# Recognizing a Helical Surface: A Nanobody against a MerR Family Regulator

Target, the MerR family transcriptional regulator from Actinomycetes: MSGRPEGLSIGQVARRTGLSVHTLRFYEREGVLLSAPARRAGRQRVYGEDDVAWLRLCVVLRASGMPLPEIRRYTELAREGEGTEGARLALLRDHEARVTDQMAELTRCLDLIRYKVAVYEDLTAAATGAPGHGCGGAPGAVDPAPHGAGPAGGTGGPGAE

Starting nanobody, numbered like the target in sequence along the chain shown: QVQLVESGGGLVQAGGSLRLSCAASGRGVRPIAYGWFRQAQGKEREFVATIIGFLGDTYYTNSVKGRFTISRDDATNTVYLQMNSLKPEDTAIYYCAAARGDKGFLVTRVSGYNYWGQGTQVTVSS

Folding the sequences together gives this model.
């Protein structure tokens, strides 16, 4: 019907999608491909440009945390086509909620990290406000910050409280 | 509904360049893909190029790879087709199209697209 391009090898699809050949074969087995594979003489699987586009979508869904069984179900519904829009919407709404929850959690984590960064910026600014106070004598340095309650030097781990 | 209006067609000598524009407007769900298709006299409408809205990925028919570039300006909701090194075989009516994504994500096929512009004529003389 349309003048579509000739087929692509699995290696070409891997390069186009950023997936390994191993991952592509796994996706084949899991039923994530949009269309049934065609075979050439010699039984080599042949892909089209629409398969590349579909796989690129699946990469995004996977990277955002959509479970593989849900992607498989979404693919099945897409193959069926007309009449499955409500079911596809339900899957995408469930995933939207999942992504929204993840973003809220990351926002809370970022708030804590920003607070810790600010605390350590203040602590290191106070300490480095005394340049040259290291071993070997100090020209013109201000007093170093008092020794903290932690062990001498090198202690990692606890936040700046 | 999405409404599509093409412009930029015309007559050009072989080896020349044209840039087609497609202004998209309307309310509702934004399309997942925009495409350019063409129809030469006496032939079926065929795929030329597609851009996926959310990824920016682009796809081309083999005969235009390296010569044509599809792009999108999100601020103006306009899709472009830059056509370089034009050949007489590129002579056709060029159509802008948009896909909702409800047709199985068939972004290189006419059957995957829901909305169509009226077309703009491109004529390449030898």
């Amino acid at each position: 019907m349309s003048g579509r391009p000739e087929g692509l090898s699995i290696g070409q699809v891997a390069r186009r999608t950023g997936l390994s050949v191993h991952t592509l074969r796994f996706y084949e087995r899991e039923g994530v491909l949009l269309s049934a594979p065609a075979r050439r003489a010699g039984r080599q699987r042949v892909y089209g440009e629409d398969d590349v586009a579909w796989l690129r979508l699946c990469v995004v869904l996977r990277a955002s945390g959509m479970p593989l069984p849900e992607i498989r179900r979404y693919t099945e519904l897409a193959r069926e086509g007309e009449g499955t829009e409500g079911a596809r919407l339900a899957l995408l709404r469930d995933h939207e909620a999942r992504v929204t929850d993840q973003m809220a959690e990351l926002t809370r984590c970022l708030d804590l990290i920003r607070y810790k960064v600010a605390v350590y910026e203040d602590l290191t600014a106070a300490a480095t406000g005394a340049p040259g106070h290291g071993c070997g004598g100090a020209p013109g340095a201000v007093d170093p910050a008092p020794h903290g309650a932690g062990p001498a030097g090198g202690t990692g781990g606890p936040g700046a409280e | 509904q999405v409404q599509l209006v093409e412009s930029g067609g015309g007559l050009v000598q072989a080896g020349g360049s044209l840039r087609l524009s497609c202004a998209a407007s309307g309310r509702g769900v934004r399309p997942i893909a925009y495409g350019w298709f063409r129809q030469a006299q006496g032939k079926e409408r065929e795929f030329v190029a597609t851009i996926i809205g959310f990824l920016g990925d682009t796809y081309y028919t083999n005969s235009v790879k390296g010569r044509f570039t599809i792009s999108r300006d999100d601020a103006t909701n306009t899709v472009y087709l830059q056509m370089n090194s034009l050949k007489p075989e590129d002579t056709a009516i060029y159509y802008c199209a948009a896909a909702r994504g409800d047709k199985g994500f068939l972004v290189t096929r006419v059957s995957g697209y829901n909305y169509w512009g009226q077309g703009t004529q491109v004529t390449v003389s030898s």

Every structure and outcome below is computed: a structure prediction model's scoring of the interface, not an assay, decides each verdict.

## Trial 1: L55S, Y59H, F105S

Binding of this nanobody to the target, given L55S, Y59H and F105S together, is predicted to drop. The starting design remains the running best. In it, L55 and Y59 lie in CDR2, L55 against the target's R56 and V60 and Y59 against V52 and A53; F105, in CDR3, covers A53 and W54. The variant has no reliably predicted pose, so its new contacts cannot be read. A likely reason is lost nonpolar surface, since serine is small and polar and histidine is more polar than tyrosine. The trial cannot apportion the loss.

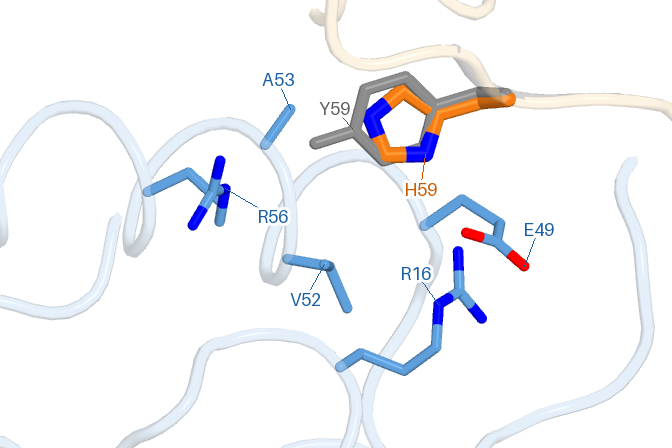
Y59H in a close-up laid onto the earlier design's pose, with the old side chain gray, the new one orange and target residues including V52, A53 and R56 blue. In every panel, a dashed line is a polar contact in that particular model; the discussion ignores those that don't recur across predictions.

## Trial 2: L55W, V107L

Applied to the starting design, L55W with V107L is predicted to be detrimental to binding the target, and neither substitution is kept. L55 of CDR2 rests on the target's R56 and V60, while V107 of CDR3 hydrogen-bonds through its backbone to D50. The model does not settle on a trustworthy pose for the variant. Both new side chains are hydrophobic but larger, so crowding is a plausible cause, though the contacts cannot confirm it.

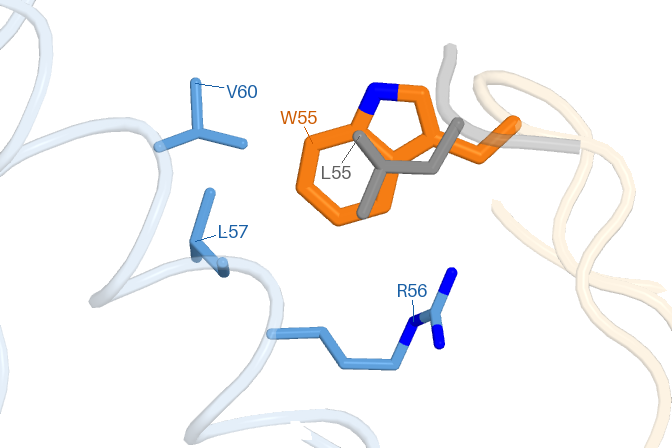
L55W in close-up, with target residues R56, L57 and V60.

## Trial 3: D57H, G104L, L106K

D57H, G104L and L106K, applied together to the starting design, are predicted to yield a looser binder of the target. The running best is unchanged. Its D57, in CDR2, forms a salt bridge with the target's R56. In CDR3, G104 just reaches A78, and L106 lies against D50. No dependable pose emerges for the variant. Histidine does not supply aspartate's negative charge, which probably weakens the pairing with R56. Lysine at 106 brings a positive charge near D50, yet any benefit does not rescue the combination.

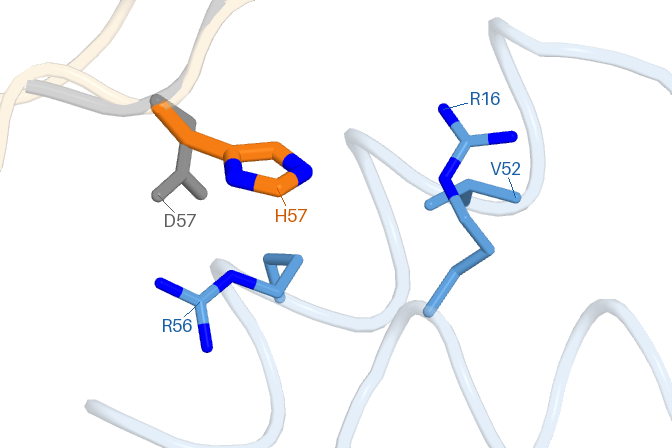
D57H laid onto the earlier design's pose, with target residues R16, V52 and R56.

## Trial 4: D57S, D102N

The effect of D57S and D102N on predicted binding is detrimental, and the starting design stays in place. D57 pairs with the target's R56; D102, in CDR3, sits near E85, a residue of like charge. The variant's interface cannot be predicted with confidence. Neutral asparagine should ease the repulsion at E85, so that change alone does not suggest a reason for the loss. Serine's lack of charge opposite R56 is the more likely contributor, but the two substitutions are not separated.

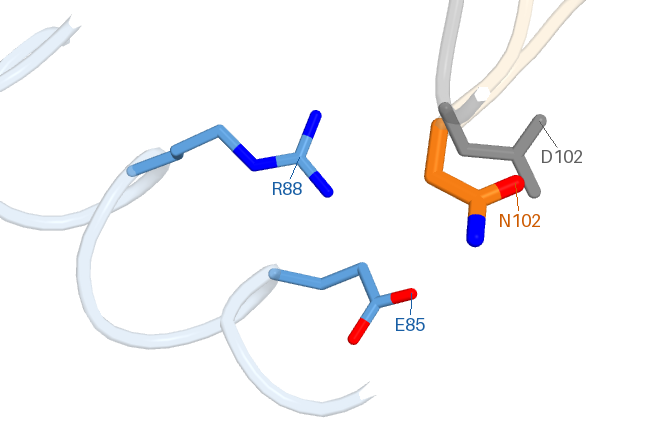
D102N laid onto the earlier design's pose, with target residues E85 and R88.

## Trial 5: D57V, Y59N, G104S

What the variant with D57V, Y59N and G104S does to predicted binding, relative to the running best, is reduce it. The starting design is retained. Its D57 has a charged partner in the target's R56, its Y59 covers V52 and A53, and its G104 only grazes A78. The altered interface is not confidently resolved. Valine cannot form a salt bridge, and asparagine offers neither an aromatic ring nor much nonpolar surface; either change could plausibly hurt, and the serine's share is unknown.

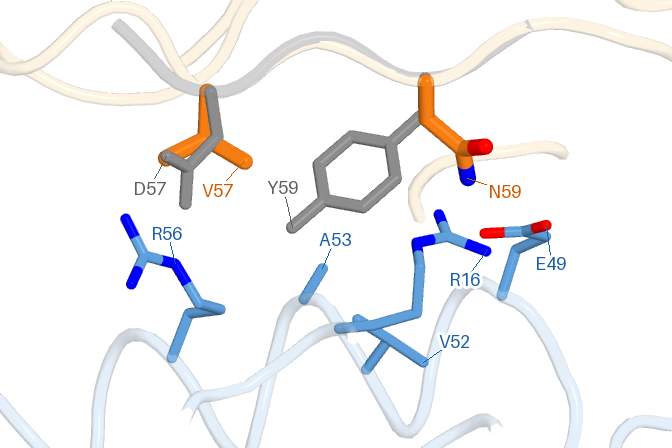
D57V and Y59N laid onto the earlier design's pose, with target residues including R16, E49, V52, A53 and R56.

## Trial 6: D57N, Y59F, T108I

Binding of this nanobody to the target, given D57N, Y59F and T108I, is predicted to drop, leaving the starting design as the running best. Besides D57 facing R56 and Y59 on V52 and A53, this trial alters T108 of CDR3, which hydrogen-bonds to the target's D50 through both backbone and side chain and also lies against it. The variant's pose is uncertain. Asparagine lacks aspartate's charge, and isoleucine lacks threonine's hydroxyl, so lost polar pairing is a reasonable inference. Phenylalanine keeps the aromatic ring, but its own effect is hidden.

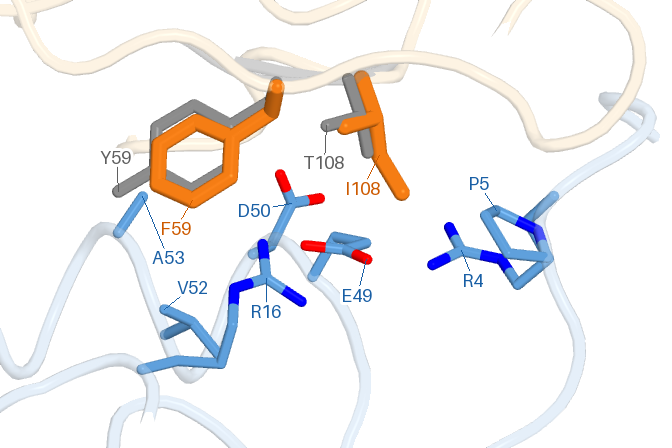
Y59F and T108I laid onto the earlier design's pose, with target residues including E49, D50, V52 and A53.

## Trial 7: Y59M, L106E, R109K

Applied to the starting design, Y59M, L106E and R109K are together predicted to be detrimental to binding the target. None is carried forward. Y59 contacts V52 and A53, and L106 contacts D50. R109, also in CDR3, forms a salt bridge with D50 while lying near the like-charged R4 of the target. No contacts can be assigned to the variant with confidence. Lysine preserves the positive charge at 109, whereas glutamate at 106 puts a negative charge near D50; repulsion there is a plausible factor.

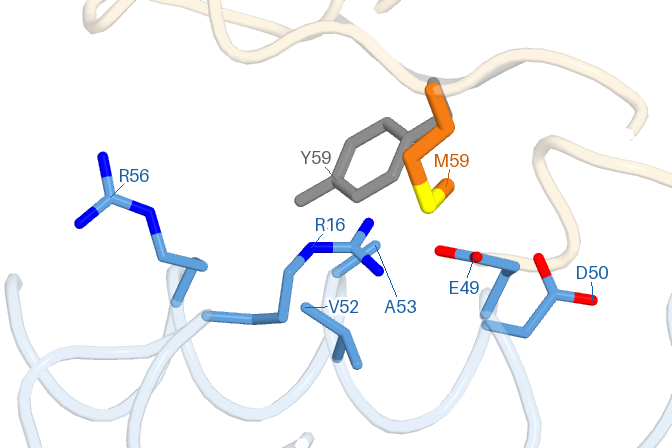
Y59M laid onto the earlier design's pose, with target residues including E49, V52, A53 and R56.

## Trial 8: G101S, G104D, R109Y

G101S, G104D and R109Y, applied to the starting design, are predicted to yield a looser binder of the target, so the running best does not change. The two glycines sit in CDR3, with G101 lightly touching the target's R88 and G104 lightly touching A78. R109 carries the salt bridge to D50. The variant lacks a well-supported pose. Tyrosine has no positive charge with which to replace that salt bridge, a likely but not isolated cause.

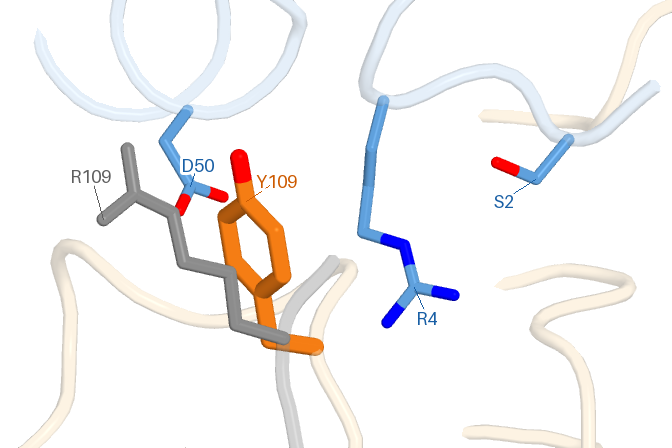
R109Y in close-up, with target residues S2, R4 and D50.

## Trial 9: Y59R, V107L, R109L

The effect of Y59R, V107L and R109L on predicted binding is detrimental, and the starting design continues as the running best. Y59 lies on V52 and A53, V107 offers its backbone to D50, and R109 pairs with D50 by charge. How the variant would sit is not clear from the model. Leucine at 109 cannot keep the ionic contact, while arginine at 59 replaces an aromatic side chain with a charged one. Both are plausible contributors.

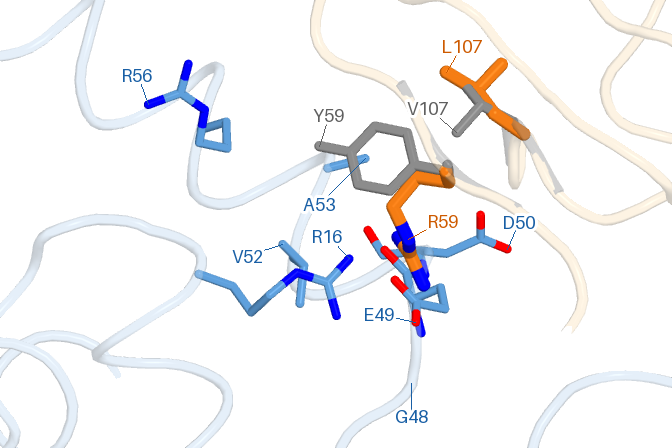
Y59R and V107L laid onto the earlier design's pose, with target residues including E49, D50, V52 and A53.

## Trial 10: G53P, F105Y

What the G53P and F105Y variant does to predicted binding, relative to the running best, is improve it by a large margin. Both substitutions are carried forward. Position 53, in CDR2, has no steady target contact before or after. At 105, in CDR3, phenylalanine covers A53 and W54, while tyrosine also reaches L34 and L57. Nearby, D102 gains a backbone-to-backbone hydrogen bond with E82 and contact with E85, while L106 loses its packing against D50. Tyrosine's broader contact probably helps, but a contribution from the proline cannot be excluded.

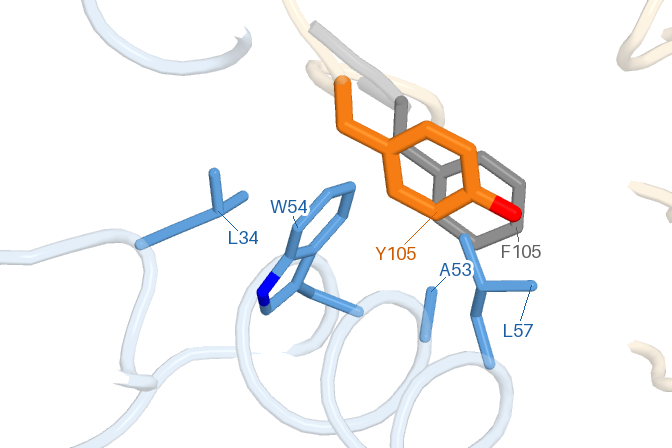
F105Y in close-up, with target residues L34, A53, W54 and L57.

## Trial 11: G101W, D102H, V107K

Binding of this nanobody to the target, given G101W, D102H and V107K, is predicted to drop sharply. The design with P53 and Y105 remains the running best. There, the backbones of G101 and V107 hydrogen-bond to the target's R88 and D50, and D102 bonds to E82 through its backbone while lying against E85. The variant's arrangement cannot be trusted. Tryptophan is far bulkier than glycine, so a clash in this stretch of CDR3 is a fair guess, with the other two changes unresolved.

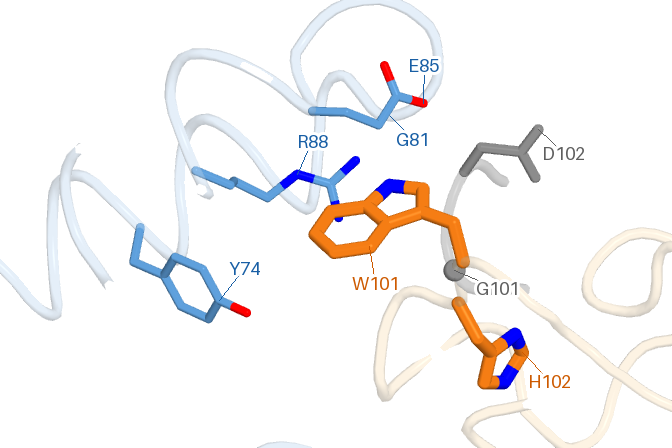
G101W and D102H laid onto the earlier design's pose, with target residues Y74, G81, E85 and R88.

## Trial 12: I52L, T108S

Applied to the running best, I52L with T108S is predicted to be neutral for binding the target, and neither substitution is adopted. I52, in CDR2, has no steady target contact, nor does its leucine replacement. At 108, serine gives up threonine's packing against E49 and D50 but keeps both hydrogen bonds to D50. L106 gains contact with D50 and V107 with A53, while D102 leaves E85. The hydroxyl shared by threonine and serine likely preserves the key polar contact.

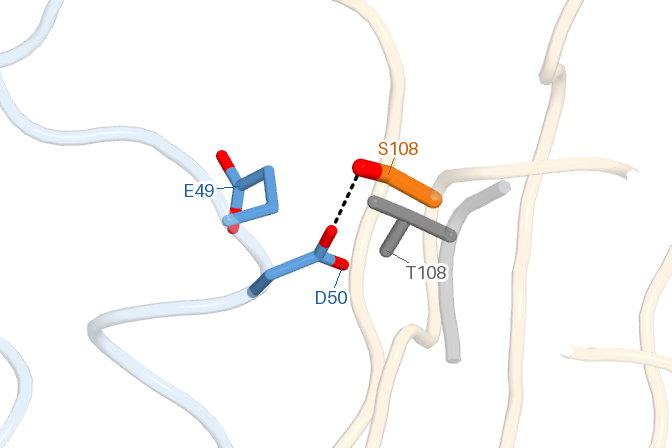
T108S in close-up, with target residues E49 and D50.

## Trial 13: L55I, Y59E, Y105L

L55I, Y59E and Y105L, applied to the running best, are predicted to yield a much looser binder of the target. They are set aside. In the running best, L55 touches R56, Y59 covers V52 and A53, and Y105 spans L34, A53, W54 and L57. The variant gives no firm picture of its contacts. Two aromatic side chains disappear, one in favor of a charged glutamate, and this probably costs more than the modest change of shape from leucine to isoleucine.

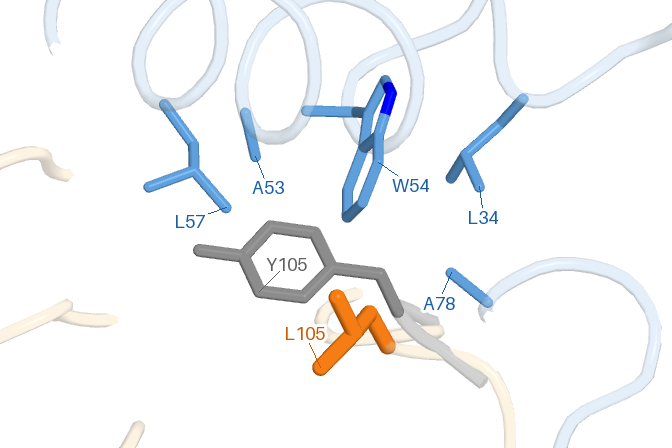
Y105L laid onto the earlier design's pose, with target residues including L34, A53, W54 and L57.

## Trial 14: P31R, L106Q, T108S

The effect of P31R, L106Q and T108S on predicted binding is favorable, and all three are carried forward. R31, in CDR1, makes no steady contact, as P31 did not. Q106 lightly touches L34 as well as D50, and S108 retains both hydrogen bonds to D50 without threonine's packing. The pose shifts: T61 and N62, in the framework, gain hydrogen bonds to E6, and D102 meets W54 but leaves E82 and the like-charged E85. G101 loses its bond to R88. Relief of repulsion at E85 may help, but no single substitution can be credited.

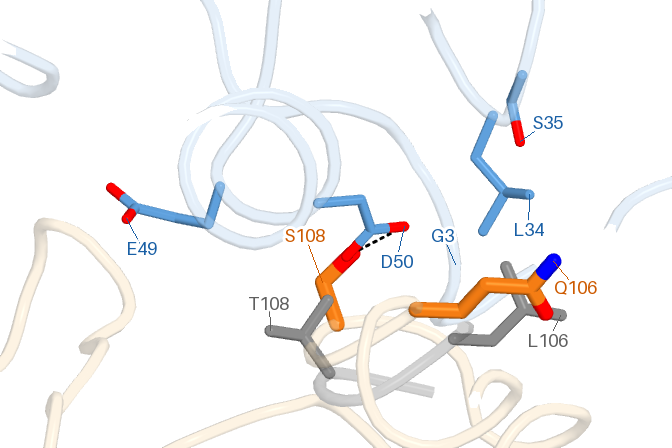
L106Q and T108S in close-up, with target residues including L34, S35, E49 and D50.

## Trial 15: F54A, V110P, Y113H

What the variant with F54A, V110P and Y113H does to predicted binding, relative to the running best, is improve it. All three substitutions join the running best. Position 54 lies in CDR2, 110 and 113 in CDR3, and none has a steady target contact before or after the change. The one gain at the interface is indirect: V107 now lies against D50. The contacts do not otherwise explain the result; proline may stiffen the loop, but that remains a guess.

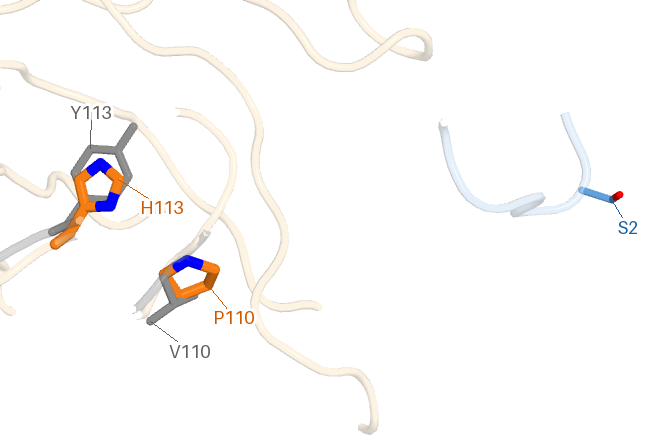
V110P and Y113H in close-up, with target residue S2.

## Trial 16: Y105F, Q106L

Binding of this nanobody to the target, given Y105F and Q106L, is predicted to drop by a large margin, and the running best stands. Y105 covers A53, W54 and L57; F105 keeps only W54. Q106 and its leucine replacement both make slight contact with D50, leucine also with L34. Elsewhere, N62 loses E6 and D102 loses W54, although V107 gains A53. Loss of the tyrosine hydroxyl is one plausible cause, but the change at 106 is not separated from it.

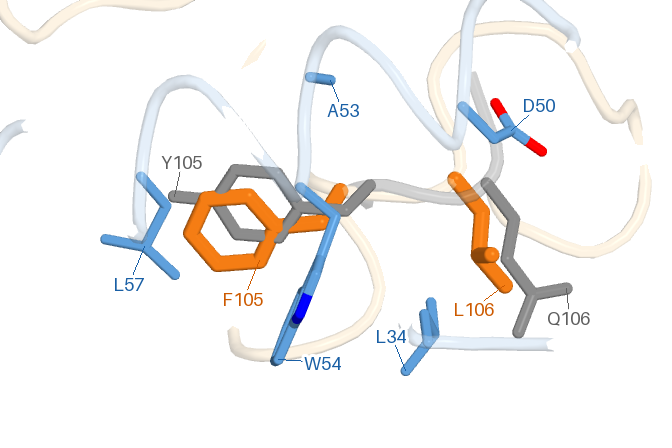
Y105F and Q106L in close-up, with target residues L34, D50, A53, W54 and L57.

## Trial 17: I32L, R100L, N114D

Applied to the running best, I32L, R100L and N114D are together predicted to be neutral for binding the target, and they are not adopted. I32 is in CDR1, the other two in CDR3; neither the old nor the new side chains have steady target contacts. T61 and N62 lose their hydrogen bonds to E6, yet the prediction hardly moves. Distance from the target probably explains the tolerance.

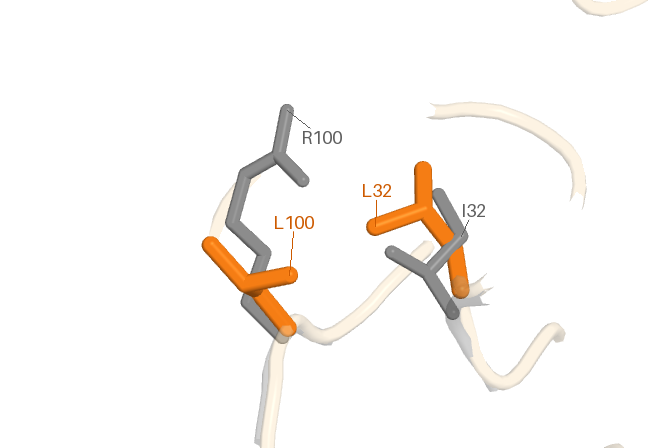
I32L and R100L in close-up, where no target residue is close enough to be drawn.

## Trial 18: I52L, R100L

I52L and R100L, applied to the running best, are predicted to yield a binder of the target equivalent to it, so the running best is kept. I52 only brushes A53, and leucine loses even that; position 100 stays clear of the target. V107 also gives up its packing against D50. Leucine and isoleucine are similarly hydrophobic, which fits the level result.

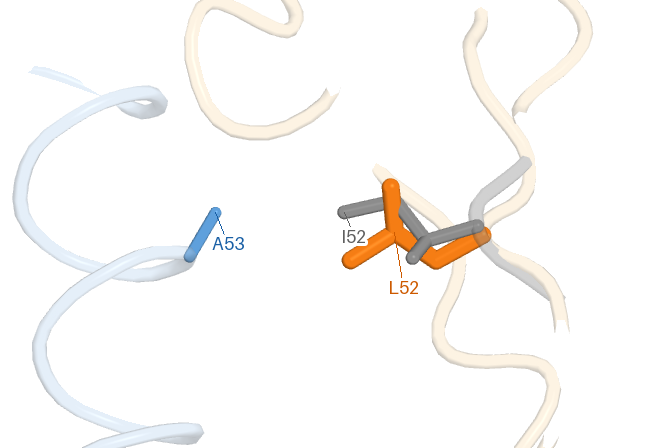
I52L in close-up, with target residue A53.

## The Final Design

The best design overall is the one reached with F54A, V110P and Y113H, built on the earlier G53P, F105Y, P31R, L106Q and T108S. Its predicted binding is far better than that of the starting nanobody.

Final nanobody: QVQLVESGGGLVQAGGSLRLSCAASGRGVRRIAYGWFRQAQGKEREFVATIIPALGDTYYTNSVKGRFTISRDDATNTVYLQMNSLKPEDTAIYYCAAARGDKGYQVSRPSGHNYWGQGTQVTVSS

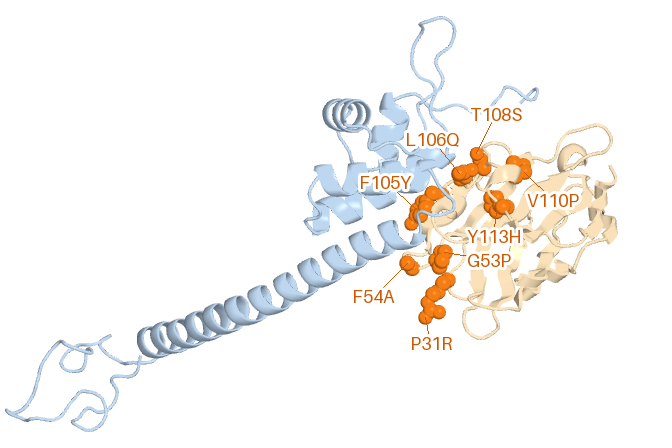
The whole final complex, with the target pale blue, the binder pale orange and the side chains that differ from the start shown as orange spheres.

## What This Target Wants from a Binder

The predictions favor an aromatic patch over the target's helical surface around V52, A53, W54 and L57. Binder position 105 makes the strongest case for tyrosine: its arrival accompanies a large gain, and its replacement by phenylalanine or leucine accompanies large losses, though always with other changes. Tyrosine at 59 covers V52 and A53, and every combination that replaces it fares worse, even one that keeps an aromatic ring.

Beside this patch, the target's D50 favors polar and positively charged partners. A small hydroxyl side chain at 108 suits it, with serine and threonine both workable. Arginine at 109 supplies a salt bridge; combinations with lysine, tyrosine or leucine there are predicted to be worse. V107 contributes its backbone, and leucine or lysine in its place appears only in weaker variants. At 106, glutamine belongs to an improved combination, whereas glutamate and lysine do not.

Acidic D102 ends up in a favorable setting, with a salt bridge to R88 and a hydrogen bond to Y74, so it is best retained. K65, never varied, pairs with E49. Contacts from T61 and N62 to E6 look helpful but not decisive, since losing their hydrogen bonds once leaves the prediction level. Aspartate at 57 is also a cautious choice to keep: every combination replacing it is weaker, although its early pairing with R56 is not part of the final interface.

The predictions advise against removing the aromatic side chains at 59 and 105, placing negative charge near D50, or adding bulk at G101 and G104. Positions away from the target, such as 32 and 100, tolerate conservative or nonpolar changes. Others, including 53, 54, 110 and 113, changed in improved combinations without touching the target, a reminder that contacts alone do not explain every predicted gain.